Side-chain recognition at the surface of the copper chaperone PCu(A)C

The surface covered by the binder in this study was a set of strands and their flanking loops on the copper chaperone PCu(A)C from an Acetobacteraceae bacterium. It mixed acidic and basic side chains with nonpolar ones and stretches of exposed backbone. The binder was a helical miniprotein of 93 residues. Every structure and outcome described here was computed, and none rests on a binding measurement.

Target sequence: MRWAAAGFLAASVAAVPAAAEGAIDVSRAWTPAVGQARVDAPIYMTVTNHGDAPDSLVRVRCPADLADATEKHATDRGEGGTAMREVKSLAVPAGGTVTLAPDGSHLMLLNVREPLREGQTFRCSLVFQKAGTIPVEVRVAPGGAKEAP

Starting binder sequence: DDEAFNFAYMLYQRFGGNVRALRRFLREQGFPELAAAVDPLRRLFRELRRAGVGLHDVAGRQRYYEKYRRRLPPEQARRFRAMRERYLRRRRQ

Structure prediction before any mutation:
């Protein structure tokens, strides 16, 4: 008598979905209202990488009539407190979440062309090195807000 | 005016309040006279940082605008505005 149960051992290559294919989720994107044109405005959000490989946000494209440019800023300690620094990319570790928030890293709209009023929305495209382009709806929160509406 | 002030404070924040690094950046960007103008603003910007005034806090920055005007002569403010225009133009590409 022999037991030769060829276990379904599952080399289950069930090729888990590649990290780069839709692995990035962007949620709760917002900016506080600004009452005048020709100022800079931050954009905050939550970026989650559900994949098993790291990714990076490498470009942000917002409507050309919204602002002159967009920058990505990281934060460090500096003289007298937290500093910010323009960066070429923002890393999102495999399986990780990066929160862009008022006290942390963020995106910056440079030279907003018209006031941003509470309740408005606008659309930006976030370009990730692996995941590609992800459209993101940004909501304008009350002025002075510290968290998403 | 407000644009020049906001831009100068943004640059100060970018370098974490390291005035030496900010002055070097201004020289490298072709604004050596602005590198000299940074010193009058250093104490004011440190005061803003210690007060927790961030880049999104327009009202908070406005409370310091008169101190800014006293520390930066109008000609230097115009040069910061000119630098801001060149900075934005380079980034539109």
């Amino acid at each position: 008598m022999r037991w030769a149960a060829a276990g379904f051992l599952a080399a289950s290559v069930a090729a888990v979905p590649a990290a780069a294919e839709g692995a990035i989720d962007v949620s709760r994107a917002w900016t506080p209202a600004v009452g005048q044109a020709r100022v800079d405005a931050p954009i905050y959000m939550t970026v989650t990488n559900h994949g098993d490989a790291p990714d990076s946000l490498v470009r942000v494209r917002c409507p050309a009539d919204l602002a002159d440019a967009t920058e990505k800023h990281a934060t460090d300690r500096g003289e007298g407190g937290t500093a910010m620094r323009e960066v070429k990319s923002l890393a999102v570790p495999a399986g990780g979440t990066v929160t862009l928030a008022p006290d942390g890293s963020h995106l910056m709209l440079l030279n907003v062309r018209e006031p941003l009023r509470e309740g408005q929305t606008f659309r930006c495209s976030l370009v990730f090195q692996k995941a590609g382009t992800i459209p993101v709806e940004v909501r304008v929160a009350p002025g002075g807000a510290k968290e998403a509406p | 005016d407000d644009e020049a002030f906001n831009f100068a404070y943004m640059l100060y924040q970018r370098f974490g309040g390291n005035v030496r690094a900010l002055r070097r950046f201004l020289r490298e960007q072709g604004f050596p006279e602005l590198a000299a103008a940074v010193d009058p603003l250093r104490r004011l910007f440190r005061e803003l940082r210690r007060a927790g005034v961030g880049l999104h806090d327009v009202a908070g920055r406005q409370r310091y605008y008169e101190k800014y005007r006293r520390r930066l002569p109008p000609e230097q403010a115009r040069r910061f505005r000119a630098m801001r225009e060149r900075y934005l133009r380079r980034r539109r590409q």

Each variant was made from the best design so far and compared with it. All substitutions were in the binder.

R50Y replaced an arginine in the third helix that only grazed the target's G80. In this variant, the binder's predicted hold on the target was weaker, and no reliable bound arrangement emerged. So marginal an original contact did not explain the loss.

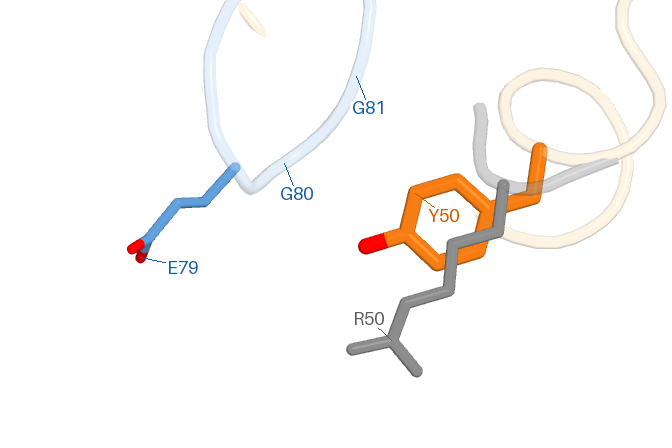
R50Y beside target residues E79, G80 and G81, with the old side chain in gray, the new one in orange and the target's residues in blue. Each close-up shows one of several predicted models, with close polar atoms joined by dashes; the text follows the consensus of the predictions, so the two can differ.

R92, in the fifth helix, formed a salt bridge with the target's D68 while lying near the like charge of its R113. Introducing R92Y decreased the predicted affinity. The variant could not be placed with confidence, but a neutral aromatic ring may have suited this charged patch poorly.

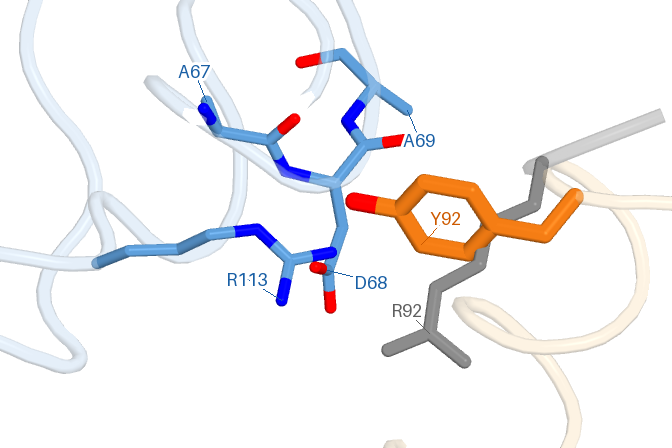
R92Y, laid onto the earlier design's pose, with target residues A67, D68, A69 and R113.

R91Y altered the neighboring arginine, which lay against the target's E71 and formed salt bridges with both E71 and E86. Against the starting design, the computed outcome was negative for binding. The position of the binder became uncertain, plausibly because tyrosine could not balance the paired carboxylates.

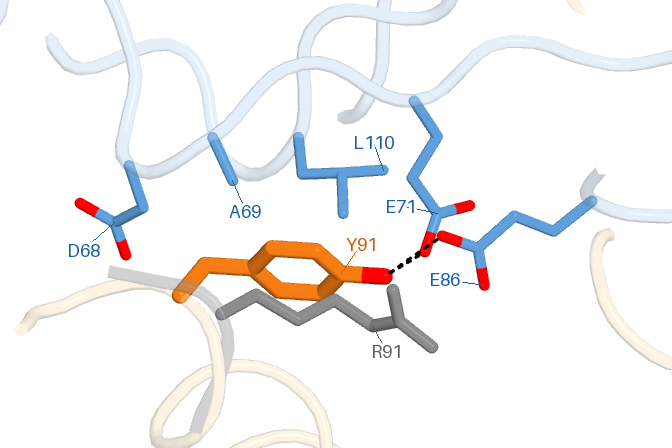
R91Y with target residues D68, A69, E71, E86 and L110.

The same target glutamates formed salt bridges with R14 in the binder's first helix. Introducing R14K gave an improvement in predicted binding. The lysine kept the bridge to E71 and rested against the target's M84, while the binder's R84 gained a bridge to the target's D40. A slimmer cation may have fitted more easily between the acids and the methionine. This became the best design so far.

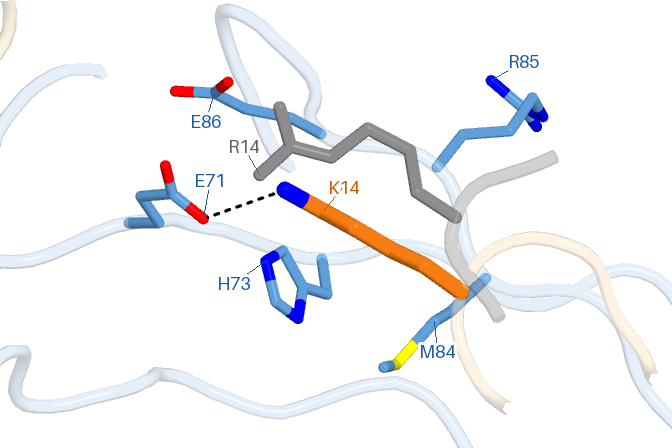
R14K with target residues E71, H73, M84, R85 and E86.

L55F and R92Y were then combined. The loop residue L55 had packed against the target's M84 and M108, and R92 had paired with its D68. The modelled hold on the target was much weaker, with no dependable picture of the complex. R92Y had already been unfavorable alone, and the share due to L55F could not be separated.

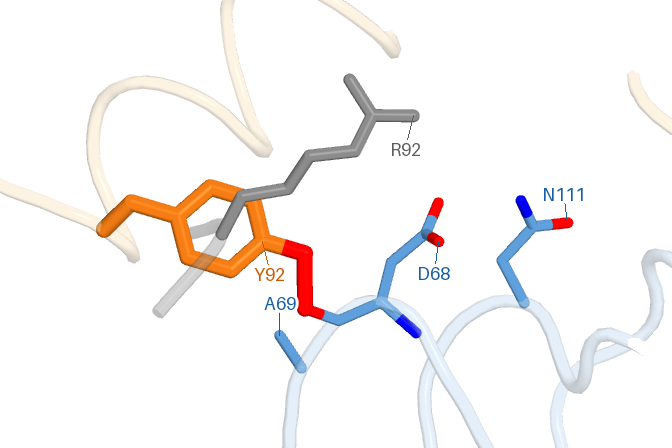
The R92Y substitution with target residues D68, A69 and N111.

R84, in the fifth helix, hydrogen-bonded to the target's N111 and to the backbone of its R38, despite the nearby like charge, and also bridged to its D40. Introducing R84F greatly decreased the predicted affinity. No convincing complex was obtained. Phenylalanine has neither charge nor side-chain hydrogen-bond donors, so it presumably left these polar partners unsatisfied.

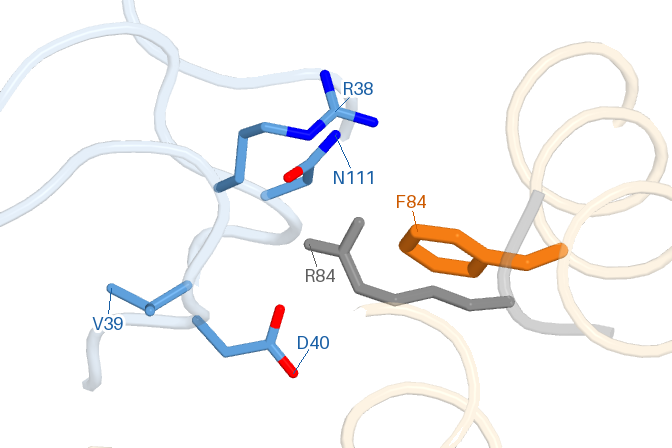
R84F with target residues R38, V39, D40 and N111.

R49L replaced an arginine in the third helix that donated a hydrogen bond to the backbone of the target's G80. The computed comparison with the best design so far was negative for binding. Leucine found no lasting contact, and the binder's R84 lost its bridge to the target's D40. A sizeable hydrophobic group was probably a poor match for this glycine-rich loop.

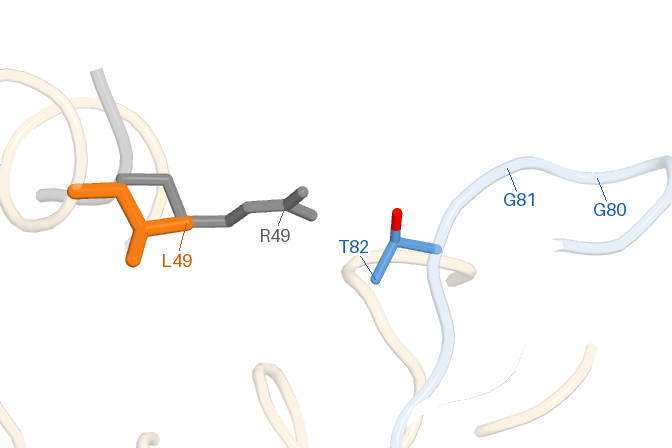
R49L with target residues G80, G81 and T82.

H56, in a binder loop, lay against the target's Y44, P102, G144 and K146. The substitution H56F brought a large improvement in predicted binding. The new ring occupied a different site, formed by the target's D40, A41, P42, H106 and M108. The binder's M10 also came to rest on M108, and its K14 gained a hydrogen bond to the target's H73. Phenylalanine likely buried this largely nonpolar patch better than the more polar histidine could. It was carried forward with K14.

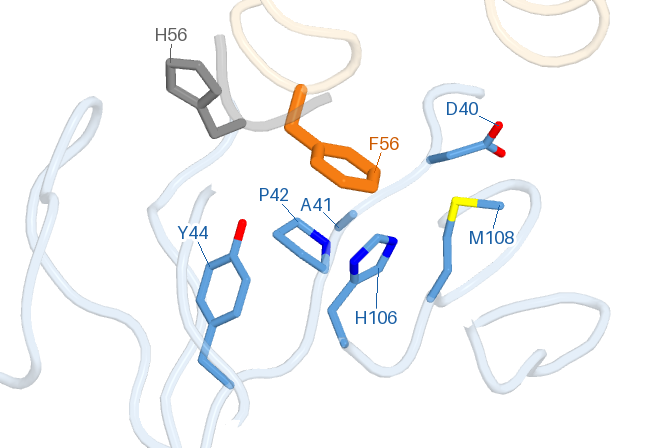
H56F, with the old binder laid onto the new pose, among target residues D40, A41, P42, Y44, H106 and M108.

In this design, the binder's R49 hydrogen-bonded to the backbone of the target's T82. In the R49A variant, the predicted hold was essentially unchanged. Alanine only brushed the target's G80 and G81, which suggested that the exposed hydrogen bond was worth little. The arginine was retained.

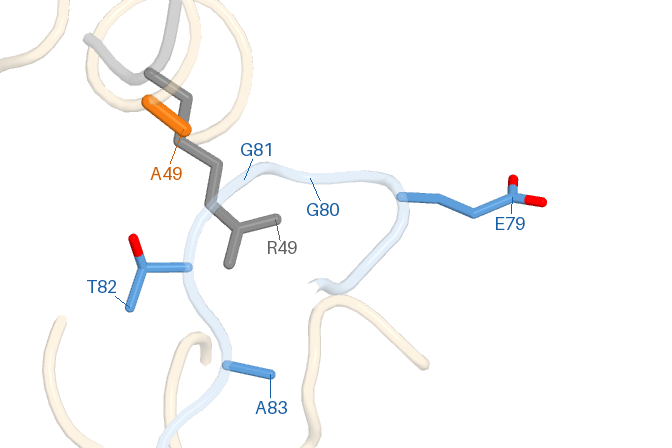
R49A with target residues E79, G80, G81, T82 and A83.

R92 still packed and paired with the target's D68, close to its R113. Introducing R92K left the predicted affinity about the same. Lysine lost the salt bridge and remained near R113, so that particular bridge appeared dispensable. The earlier loss with tyrosine may instead have reflected its ring or its lack of charge. R92 stayed in place.

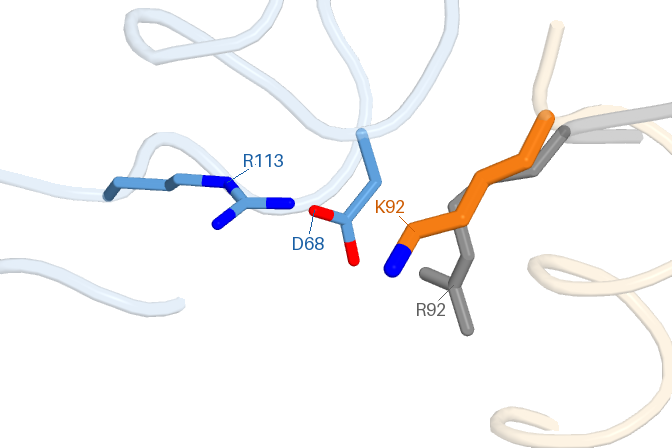
R92K with target residues D68 and R113.

L88V and R91Q together changed adjacent turns of the fifth helix, where L88 packed against the target's L110 and N111, and R91 bridged its E71 and E86. The computed outcome was strongly negative for binding. Valine touched the target's D68 instead, while glutamine hydrogen-bonded to E71 and lay against E71 and L110. Both a nonpolar contact and the charge pairing had changed, and this variant alone could not apportion the loss.

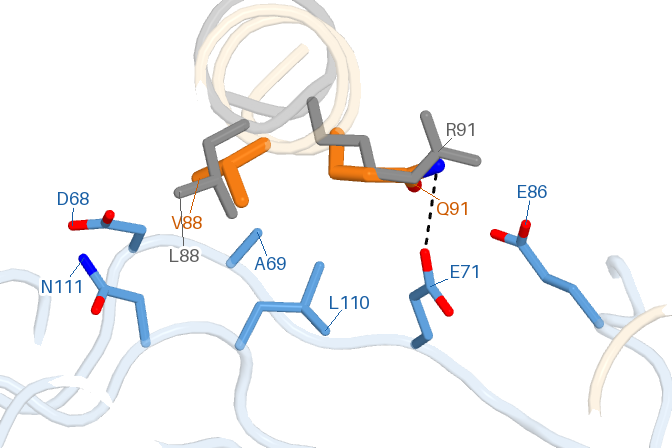
L88V and R91Q with target residues D68, A69, E71, E86, L110 and N111.

R49M again replaced the arginine bonded to the backbone of the target's T82. The result was a decline in predicted binding, although methionine did pack against the target's G80 and G81. Since alanine had been tolerated, the missing hydrogen bond was an unlikely cause. As with leucine, the cost seemed to lie in placing a larger hydrophobic side chain beside exposed polar backbone.

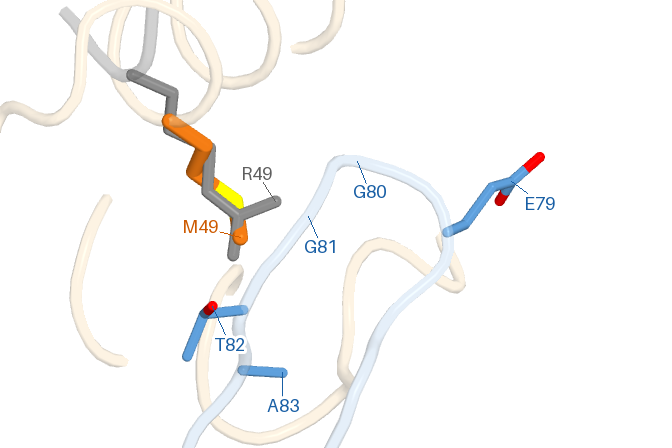
R49M with target residues E79, G80, G81, T82 and A83.

R84E reversed the charge of a residue that hydrogen-bonded to and leaned on the target's N111, near its R38. In this variant, the predicted hold was much weaker, and the binder had no well-defined placement. An acid might have been expected to complement R38, but it could not donate hydrogen bonds and may have been repelled by the target's D40. Together with R84F, this pointed to a preference for a long, positive donor.

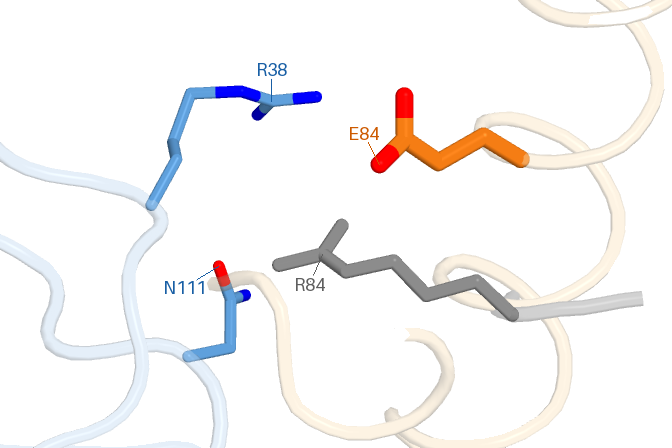
R84E, laid onto the earlier design's pose, with target residues R38 and N111.

K14P was paired with L88Y. K14 had bridged the target's E71 and E86 and hydrogen-bonded to its H73, while L88 had covered its L110 and N111. Introducing both greatly decreased the predicted affinity and left the bound geometry unresolved. Proline removes the charge and tends to disrupt a helix, and tyrosine is much bulkier than leucine, so either could have been responsible.

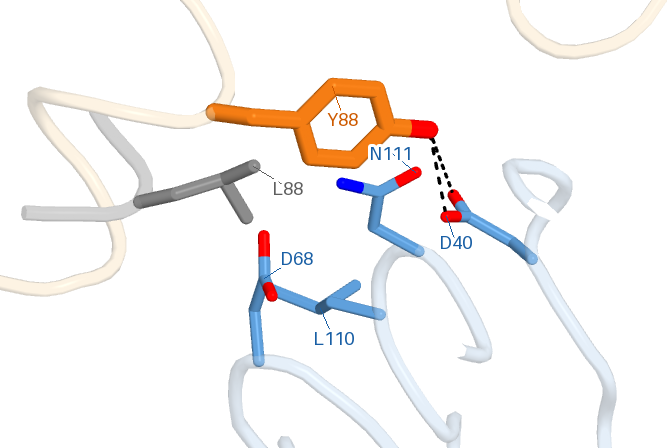
The L88Y substitution with target residues D40, D68, L110 and N111.

L88V was also made alone, shortening the side chain that lay on the target's L110 and N111. Against the best design so far, it was computed to be strongly negative for binding. Valine again touched D68 on the target instead, and the binder's R84 lost its hydrogen bond to N111, though it gained a bridge to the target's D40. The shorter, beta-branched residue apparently could not reach L110. This substitution was enough to account for a large loss in the earlier pairing with R91Q.

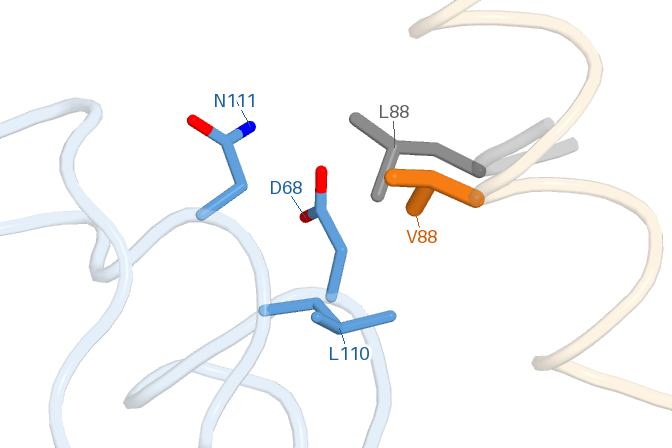
L88V with target residues D68, L110 and N111.

N6Q and Q62R changed residues at the margin of the interface. N6, in the first helix, had no persistent contact, and Q62, in the fourth, just reached the target's Q36. Together they gave an improvement in predicted binding. Q6 packed against the target's D40 and hydrogen-bonded to its backbone, and the binder's E3 gained contact with the target's V39, whereas R62 engaged nothing consistently. The extra reach of glutamine offered a plausible explanation, but neither substitution was tested alone. Both were carried forward.

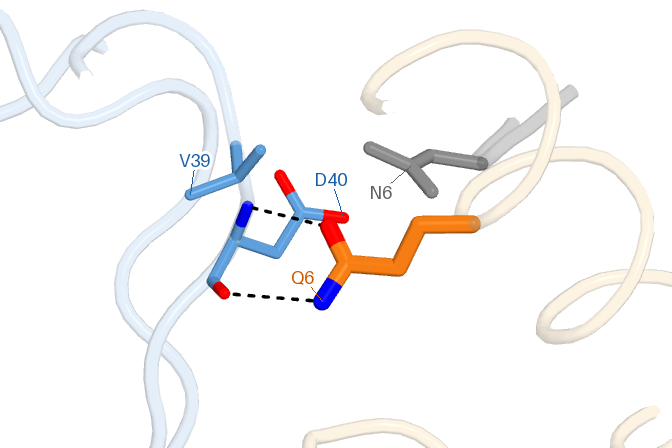
The N6Q substitution with target residues V39 and D40.

R49 now lay against the target's T82 and hydrogen-bonded to the backbone at G80 and T82. In the R49K variant, the modelled hold was about the same. Lysine kept only the bond to T82, consistent with a position that gained little from individual hydrogen bonds. The arginine was again retained.

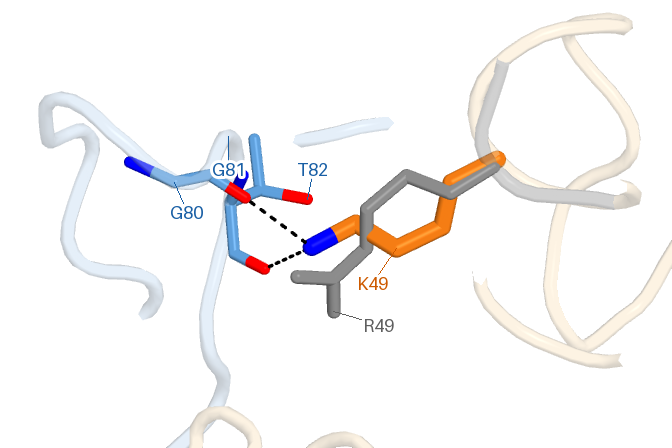
R49K with target residues G80, G81 and T82.

F56Y and L88F altered both the ring seated among the target's D40, A41, P42, H106 and M108 and the leucine on its L110 and N111. Introducing them greatly decreased the predicted affinity. Both new residues kept those neighbors, and Y56 added a hydrogen bond to H106, but the binder's Y87 lost its bond to the target's E71. The contacts did not readily explain so large a loss. Burial of the hydroxyl or crowding at binder position 88 might have contributed.

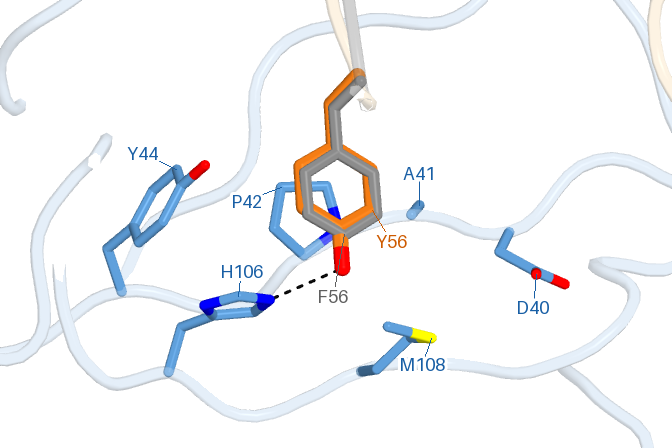
The F56Y substitution with target residues D40, A41, P42, Y44, H106 and M108.

The best design overall carried N6Q, R14K, H56F and Q62R. It was predicted to bind far better than the starting design, with a confidently modelled interface.

Final binder sequence: DDEAFQFAYMLYQKFGGNVRALRRFLREQGFPELAAAVDPLRRLFRELRRAGVGLFDVAGRRRYYEKYRRRLPPEQARRFRAMRERYLRRRRQ

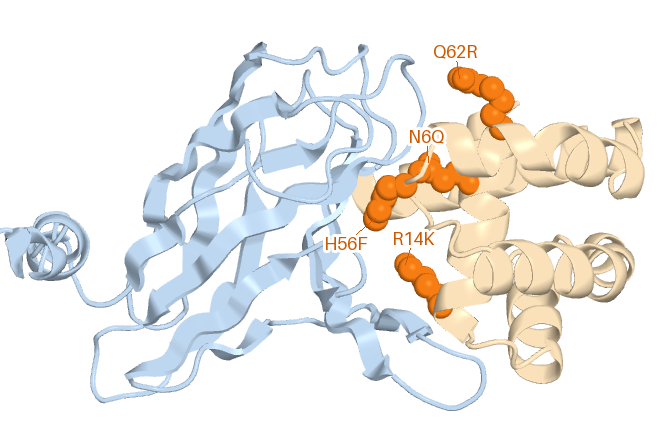
The whole final complex, with the target in pale blue, the binder in pale orange and the side chains that differ from the start as orange spheres.

The predictions favored a binder with well-fitted nonpolar contacts surrounded by positive side chains. They preferred phenylalanine at binder position 56, against the target's P42, H106 and M108, and leucine at 88, against its L110 and N111. The target's acidic pair, E71 and E86, was best met by lysine at 14 and arginine at 91, and its R38 backbone and N111 by arginine at 84. Glutamine at 6, reaching the target's D40, was favored in combination with arginine at 62. The periphery was more permissive, accepting arginine or lysine at 92 and arginine, lysine or alanine at 49.

The predictions argued against valine at 88, phenylalanine or glutamate at 84, tyrosine at 50, 91 or 92, and leucine or methionine at 49. Proline at 14, phenylalanine at 55, tyrosine at 56, aromatic residues at 88 and glutamine at 91 appeared only in unfavorable pairs, so their individual effects remained uncertain.